The binder covers a surface of a bacterial DUF3828 domain-containing protein where leucines and methionines, mostly from helices, lie beside glycine-rich loops bearing a tryptophan and exposed aspartates. All structures and binding effects described here are computed, not measured.

Target sequence: MTKKIFIIGVLAIFSCKESPKKENVEVNVQQSGSPVYDDEKKEGDEAQKWMELHIQNYFAGDLGKLDQMMKDMTTKDYYEYKGDAMNVDMDVDGSLTQKEFEEKWKGKFDTSKAGIGTGFLITGQDWDTIKITKCKLLSQKENEFVFDVVLSDNSHQLNYPITVKVIKKDHQFFIADVLQEDIQP

Starting binder, a 70-residue minibinder: DARERARERLEYYKELLEELKRTGDPEEAAKWRRSVEEFLEELEEVLKLPLPMMIFAVNRLERRIARARQ

The two are predicted to dock like this:
């Protein structure tokens, strides 16, 4: 008899009609752990791997494609929001003042974490090699995954803590929000 | 102004690379030719980037060129 309290109804939820009354056991091929829990962990792992790969590719990719890579990996709303943030108070067509930027995005994004005037993901103006030195799933519900991430540039001895929201929409992952924090001592 | 400085640095490198392309000492150019050719291919797209990304790209390209010349 296994000792795990939650392992019983494991994989049996595939088709409720066939619930195997006798299998509680061990493991059937496992069973153990809830299937709902295993599926959620699997999705969380997939979202994390997707996010890490795309962040790594962003910093390793062609420099002329930085904006296109951001566009491809983010939601339409975040792409527009971050584009507006990069252009706040700049003398370019369509730029917003800081007040206009905050009013436009109020209620959709935390504009105090937008990294106004800085690029995607990190607030630094220069980098050598960016590595992901921390990545922890903070929450997961439905098709939304929130990660606590630290991006490190060892050559400049800087660490960029960010919070990244990933969503799954139409079987694809996208970054839906990035909270670009100030580095504290 | 960092935005104006970044544009001036890009113009400087554009002129330098065109001069190298035009007058190239084959042995000097061979030392960093790959970086120069990659820079010329990327330059037009880098100039289209939002300014914070353009600054990132300029700083990174300068580092890449400096390594190639050494």
């Amino acid at each position: 008899m296994t000792k795990k309290i939650f392992i019983i109804g494991v994989l049996a939820i595939f088709s409720c009609k066939e619930s195997p009354k006798k299998e509680n056991v061990e493991v059937n091929v496992q069973q153990s752990g809830s299937p709902v829990y295993d599926d959620e962990k699997k999705e969380g792992d997939e979202a994390q791997k997707w996010m890490e790969l795309h962040i790594q590719n962003y910093f390793a990719g062609d420099l002329g494609k930085l904006d296109q890579m951001m566009k491809d990996m983010t939601t339409k709303d975040y792409y527009e929001y971050k584009g507006d943030a990069m252009n706040v108070d700049m003398d370019v067509d369509g730029s917003l003042t800081q007040k206009e930027f905050e009013e436009k995005w109020k209620g959709k994004f935390d504009t105090s974490k937008a990294g106004i005037g800085t690029g995607f993901l990190i607030t630094g103006q220069d980098w050598d090699t960016i590595k992901i030195t921390k990545c922890k799933l903070l929450s997961q519900k439905e098709n939304e995954f929130v990660f606590d991430v630290v991006l490190s540039d060892n050559s400049h001895q800087l660490n960029y803590p960010i919070t990244v929201k990933v969503i799954k929409k139409d079987h694809q992952f996208f970054i839906a929000d990035v909270l670009q924090e100030d580095i504290q001592p | 102004d960092a935005r104006e400085r970044a544009r001036e640095r890009l113009e400087y490198y554009k002129e330098l690379l065109e001069e190298l392309k035009r007058t190239g000492d084959p042995e000097e150019a061979a030392k960093w030719r790959r970086s120069v050719e990659e820079f010329l291919e990327e330059l037009e797209e880098v100039l289209k980037l939002p300014l914070p990304m353009m600054i990132f790209a300029v700083n990174r390209l300068e580092r890449r060129i400096a390594r190639a010349r050494q």

The binder meets this surface through its second and third helices and the loop between them. Each step modifies the parent sequence, the best design so far, which is replaced only when a variant improves on it.

## Step 1: positions 53 and 64

Valine in place of Met53, with methionine in place of Arg64, is expected to lower affinity sharply. The variant cannot be placed reliably on the target. In the parent, Met53 of helix 3 reaches target Leu66, Asp67, Met70 and Met86, whereas Arg64 only grazes the surface. Valine may be too short for this largely nonpolar patch.

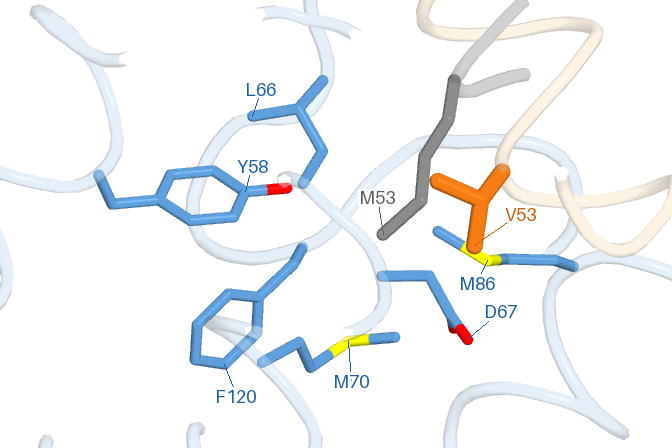
Valine in place of Met53 near target Leu66, Met70 and Met86, with the old side chain gray, the new one orange and target residues blue. Dashes in these pictures mark polar contacts in a single prediction; some don't hold up in repeat predictions, and the text doesn't count them.

## Step 2: positions 46 and 67

The variant with phenylalanine in place of Val46 and alanine in place of Arg67 is predicted to be strongly affinity-reducing. The larger ring in helix 2 keeps target Leu63 and adds Gly64, but alanine gives up the salt bridge to target Asp128, and the binder shifts. Crowding or the lost charge could be responsible.

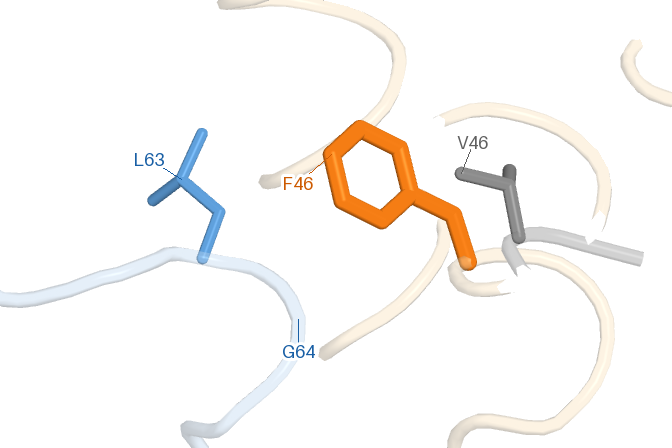
Phenylalanine in place of Val46 beside target Leu63 and Gly64, with the parent overlaid on the new pose.

## Step 3: positions 45, 46, 55 and 56

Threonine in place of Glu45, aspartate in place of Val46, leucine in place of Ile55 and valine in place of Phe56 probably lower affinity greatly, per the model. No dependable binding mode emerges. Plausibly, valine cannot match the ring's reach across target Gly119, Ile122, Gly124, Gln125 and Trp127, and aspartate suits target Leu63 poorly.

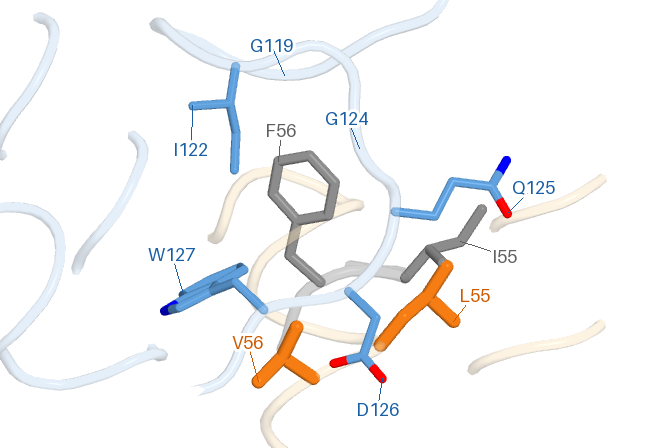
Valine in place of Phe56 and leucine in place of Ile55, overlaid on the parent's pose near target Ile122, Gln125 and Trp127.

## Step 4: positions 3, 46, 51 and 52

Alanine in place of Arg3, serine in place of Val46, methionine in place of Leu51 and alanine in place of Pro52 are expected to weaken binding severely. The complex is uncertain. Pro52, at the start of helix 3, normally nestles against target Met86, Met90, Gly117 and Thr118. Losing that fit may matter, as may putting a polar serine against target Leu63.

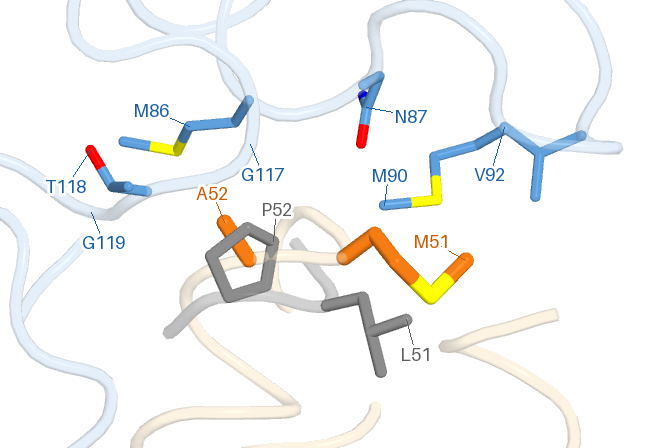
Alanine in place of Pro52 and methionine in place of Leu51 near target Met86, Met90 and Thr118.

## Step 5: positions 52 and 53

With methionine in place of Pro52 and tryptophan in place of Met53, the predicted classification is strongly affinity-reducing. The binder finds no clear seat. Both original residues touch target Met86, and their bulkier replacements may overfill the space around it.

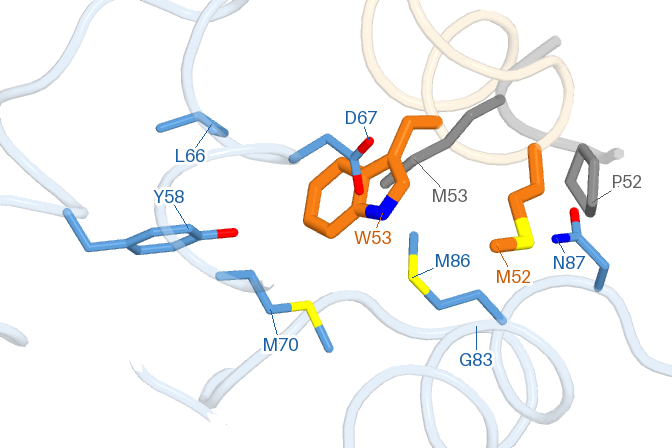
Methionine in place of Pro52 and tryptophan in place of Met53 near target Leu66, Met70 and Met86.

## Step 6: positions 56 and 60

Per the model, tyrosine in place of Phe56, with valine in place of Arg60, probably boosts affinity. Tyrosine keeps most of the ring contacts and adds hydrogen bonds to target Tyr58 and the backbone of target Phe120. Valine trades arginine's bonds to target Asp128 for nonpolar contact with target Trp127, while retaining Leu63. Either change could account for the gain, and both enter the parent sequence.

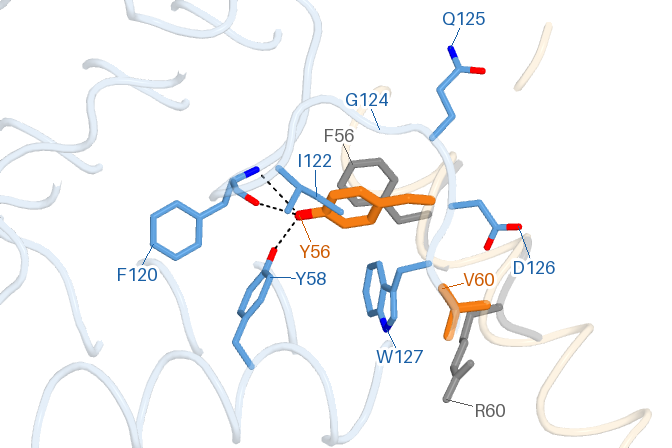
Tyrosine in place of Phe56 and valine in place of Arg60 near target Tyr58, Phe120 and Trp127.

## Step 7: positions 51 and 63

Isoleucine in place of Leu51, with glutamine in place of Arg63, is expected to lower affinity. Isoleucine still touches target Met90. Glutamine keeps a hydrogen bond to the backbone of target Trp127 but, being neutral, forfeits the salt bridge to target Asp126. Binder Tyr56 also loses its hydrogen bonds, so weaker polar anchoring is a likely cause.

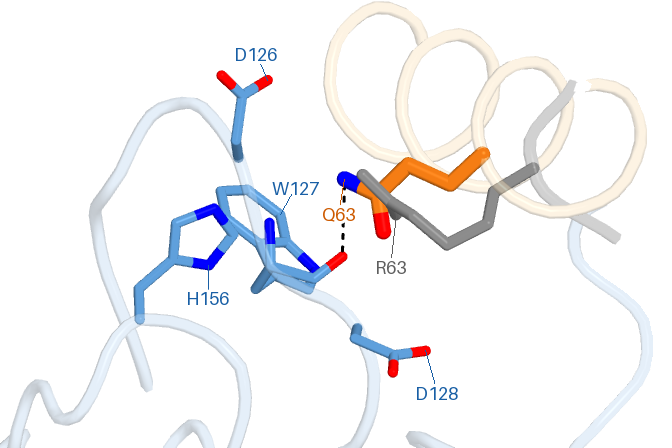
Glutamine in place of Arg63 near target Asp126, Trp127 and Asp128.

## Step 8: positions 42, 50, 53 and 56

Tyrosine in place of Glu42, tyrosine in place of Pro50, isoleucine in place of Met53 and phenylalanine in place of Tyr56 are together predicted to be strongly affinity-reducing. No trustworthy complex results. Phenylalanine alone seems an insufficient explanation, since the starting design accommodates it. Branched isoleucine or the altered loop may fit poorly near target Asp67 and Met86.

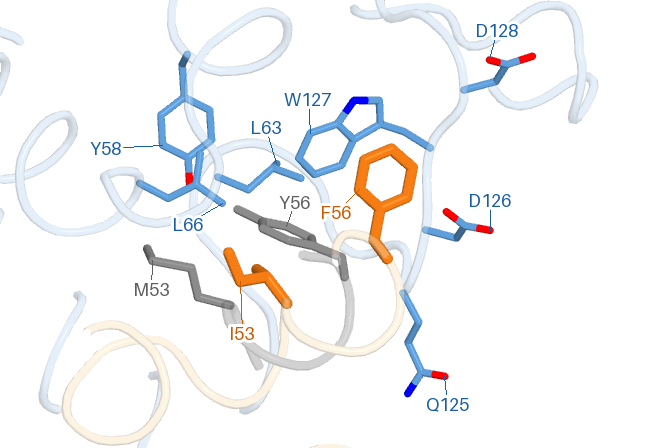
Phenylalanine in place of Tyr56 and isoleucine in place of Met53, overlaid on the parent's pose near target Tyr58, Leu66 and Trp127.

## Step 9: positions 45, 49, 51 and 67

Glutamine in place of Glu45, phenylalanine in place of Leu49, histidine in place of Leu51 and lysine in place of Arg67 probably leave modelled affinity about the same. Each preserves its predecessor's role: glutamine meets target Gly64, phenylalanine covers Leu66 and Asp67, histidine touches Met90, and lysine pairs with Asp128. The parent sequence is retained.

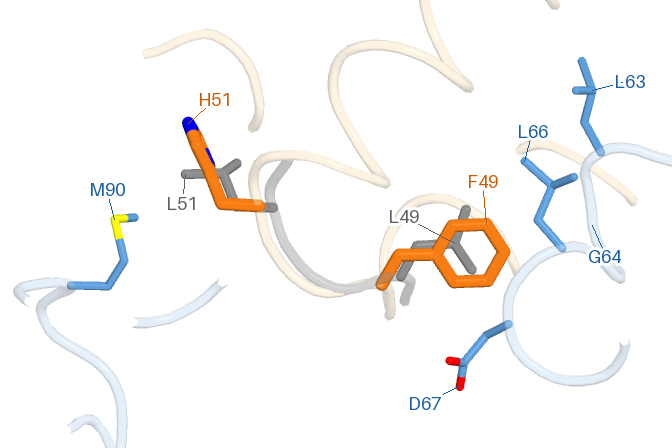
Phenylalanine in place of Leu49 and histidine in place of Leu51 near target Leu66, Asp67 and Met90.

## Step 10: positions 53 and 60

Lysine in place of Met53, with isoleucine in place of Val60, is expected to reduce affinity substantially. Lysine bonds to target Asp67 and Tyr79 but abandons Leu66 and Met70, and the binder moves. Isoleucine keeps valine's contacts. The new polar bonds apparently do not repay the lost hydrophobic fit.

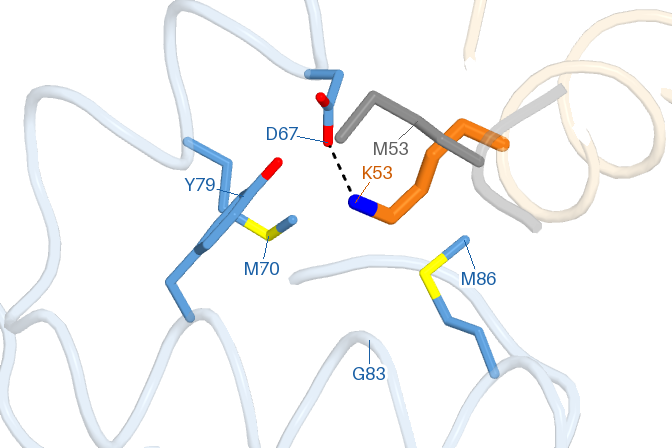
Lysine in place of Met53 near target Asp67, Met70 and Tyr79, with the parent overlaid on the new pose.

## Step 11: positions 45, 52, 61 and 67

The combination of valine in place of Glu45, valine in place of Pro52, phenylalanine in place of Leu61 and glutamate in place of Arg67 is predicted to be strongly affinity-reducing. Positions 45 and 61 keep their partners, while Val52 loses target Gly117 and gains Met90. Glu67 puts a negative charge beside target Asp128, probably turning attraction into repulsion.

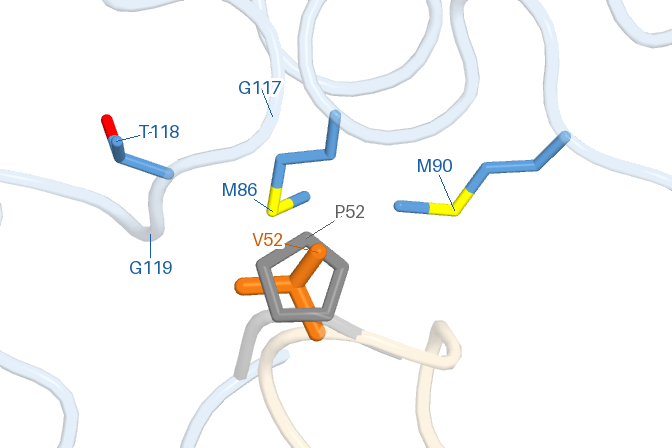
Valine in place of Pro52 near target Met86, Met90 and Thr118.

## Step 12: positions 18, 30, 52 and 56

Per the model, alanine in place of Glu18, glutamate in place of Ala30, alanine in place of Pro52 and phenylalanine in place of Tyr56 probably lower affinity markedly. The first two lie outside the interface. The binder shifts, Ala52 only brushes the target, and Phe56, lacking the hydroxyl, touches just target Thr118 and Gly119. Helix 3 appears to lose its seating.

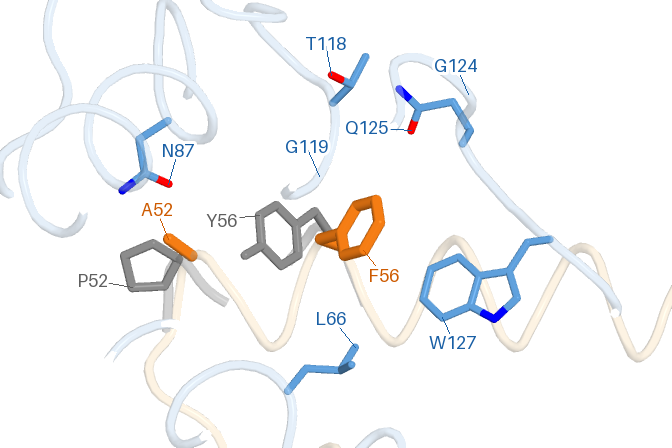
Phenylalanine in place of Tyr56 and alanine in place of Pro52 near target Asn87, Thr118 and Gly119, with the parent overlaid on the new pose.

## Step 13: positions 50 and 64

Isoleucine in place of Pro50, with tryptophan in place of Arg64, is expected to cut affinity sharply. The binder's placement is unresolved. In the parent, Pro50 rests against target Asp67 and Met86 and may stiffen the loop, while Arg64 hydrogen-bonds to the backbone of target Phe59 and Gly61. Either loss could matter.

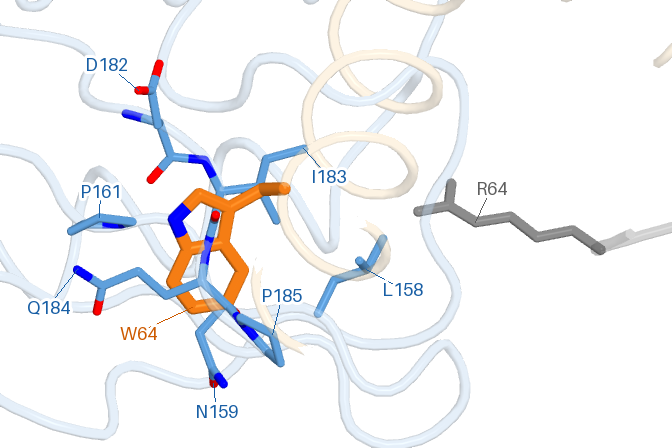
Tryptophan in place of Arg64, overlaid on the parent's pose, with target Leu158, Pro161 and Ile183 drawn.

## Step 14: positions 2, 9, 45 and 60

With proline in place of Ala2, threonine in place of Arg9, alanine in place of Glu45 and tyrosine in place of Val60, the predicted classification is affinity-enhancing. The helix 1 substitutions make no steady contact, and Ala45 only skims target Gly64. Tyr60 spans target Leu63, Trp127 and Asp128, and binder Arg63 gains a salt bridge to Asp128. Broader coverage may explain the improvement, though no substitution is isolated. All four enter the parent sequence.

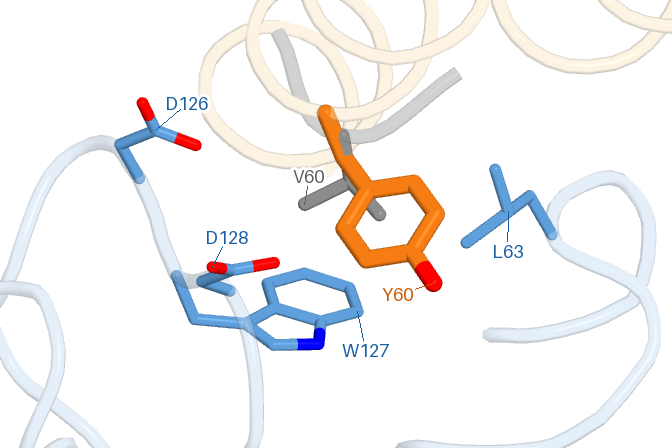
Tyrosine in place of Val60 near target Leu63, Trp127 and Asp128.

## Step 15: positions 46 and 51

Alanine in place of Val46, with threonine in place of Leu51, probably lowers affinity, per the model. Threonine maintains contact with target Met90, but alanine no longer reaches target Leu63, suggesting that it is too small. Binder Arg63 also loses its bridge to target Asp128.

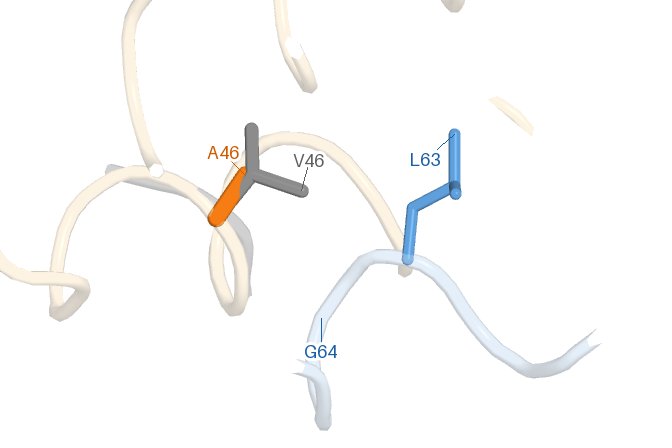
Alanine in place of Val46 beside target Leu63 and Gly64.

## Step 16: positions 12 and 42

Phenylalanine in place of Tyr12, with asparagine in place of Glu42, is expected to lower affinity greatly. Neither new residue touches the target steadily, and asparagine removes a like-charge pairing with target Asp62. Binder Tyr56 exchanges its bond to target Tyr58 for backbone bonds. These contacts do not readily explain so large a loss.

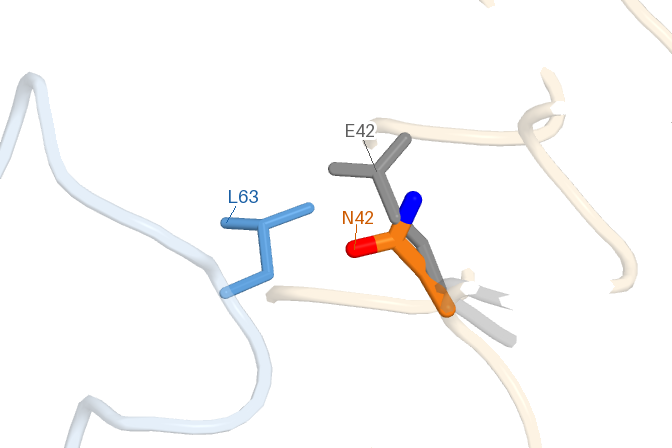
Asparagine in place of Glu42 near target Leu63.

## Step 17: positions 49 and 67

The variant with phenylalanine in place of Leu49 and asparagine in place of Arg67 is predicted to be strongly affinity-reducing. Phenylalanine covers target Gly64, Leu66 and Asp67, as it does without net penalty in step 9, where lysine preserves the charge at position 67. Asparagine loses the bridge to target Asp128, making it the likelier cause.

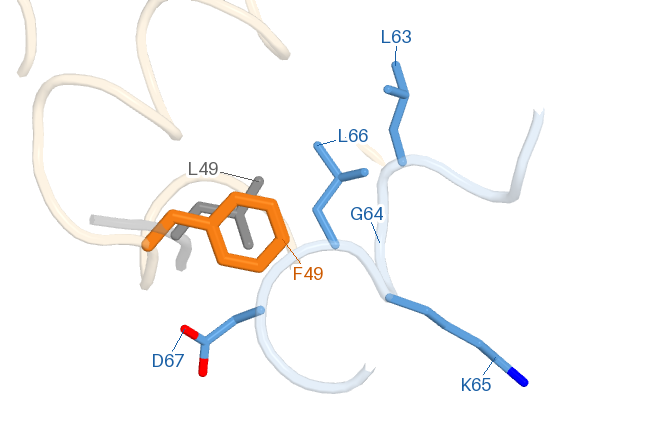
Phenylalanine in place of Leu49 near target Gly64, Leu66 and Asp67.

## Step 18: positions 45 and 53

Per the model, serine in place of Ala45, with proline in place of Met53, probably lowers affinity severely. No reliable arrangement is found. Ala45 contributes little contact, whereas proline lacks methionine's reach toward target Leu66 and Met70 and may distort helix 3.

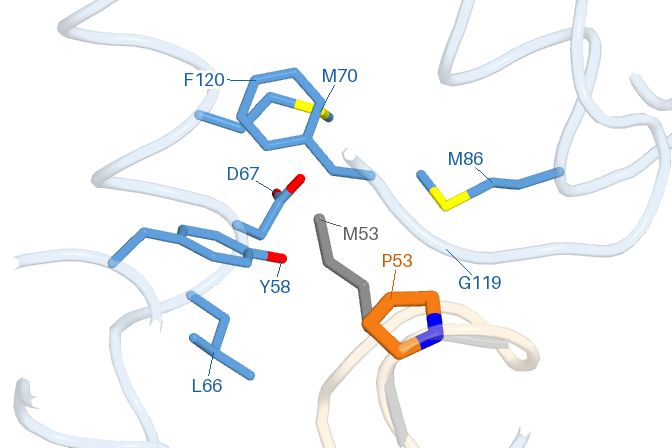
Proline in place of Met53, overlaid on the parent's pose near target Leu66, Met70 and Met86.

## The final design

The best design is that of step 14, with a confidently modelled interface and far better predicted binding than the start. It carries Pro2, Thr9, Ala45, Tyr56 and Tyr60.

Final sequence: DPRERARETLEYYKELLEELKRTGDPEEAAKWRRSVEEFLEELEAVLKLPLPMMIYAVNYLERRIARARQ

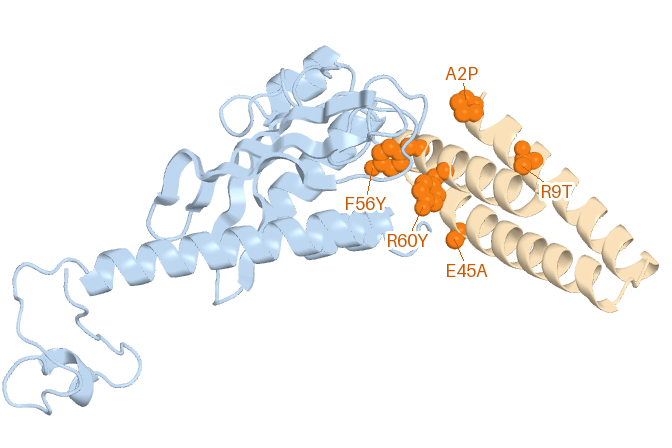
The final complex, with the target pale blue, the binder pale orange and side chains that differ from the start as orange spheres.

## What the target wants

Because substitutions come in groups, these preferences are inferences. The predictions favor binder Pro50, Pro52 and a flexible, nonpolar Met53 against the patch formed by target Leu66, Met70, Met86 and Met90, with Val46 against target Leu63. They favor tyrosine at binder position 56, bonding to target Tyr58 and Phe120, and at position 60, covering target Leu63 and Trp127. Target Asp126 and Asp128 call for positive partners: arginine at binder position 63, and arginine or lysine at 67.

Binder positions 45, 49 and 51 appear to allow some variation. The predictions disfavor replacing Met53 or either interface proline, changing the size or polarity of Val46, and putting neutral or acidic residues at 67. Variants lacking Glu42 also fare poorly, for unclear reasons.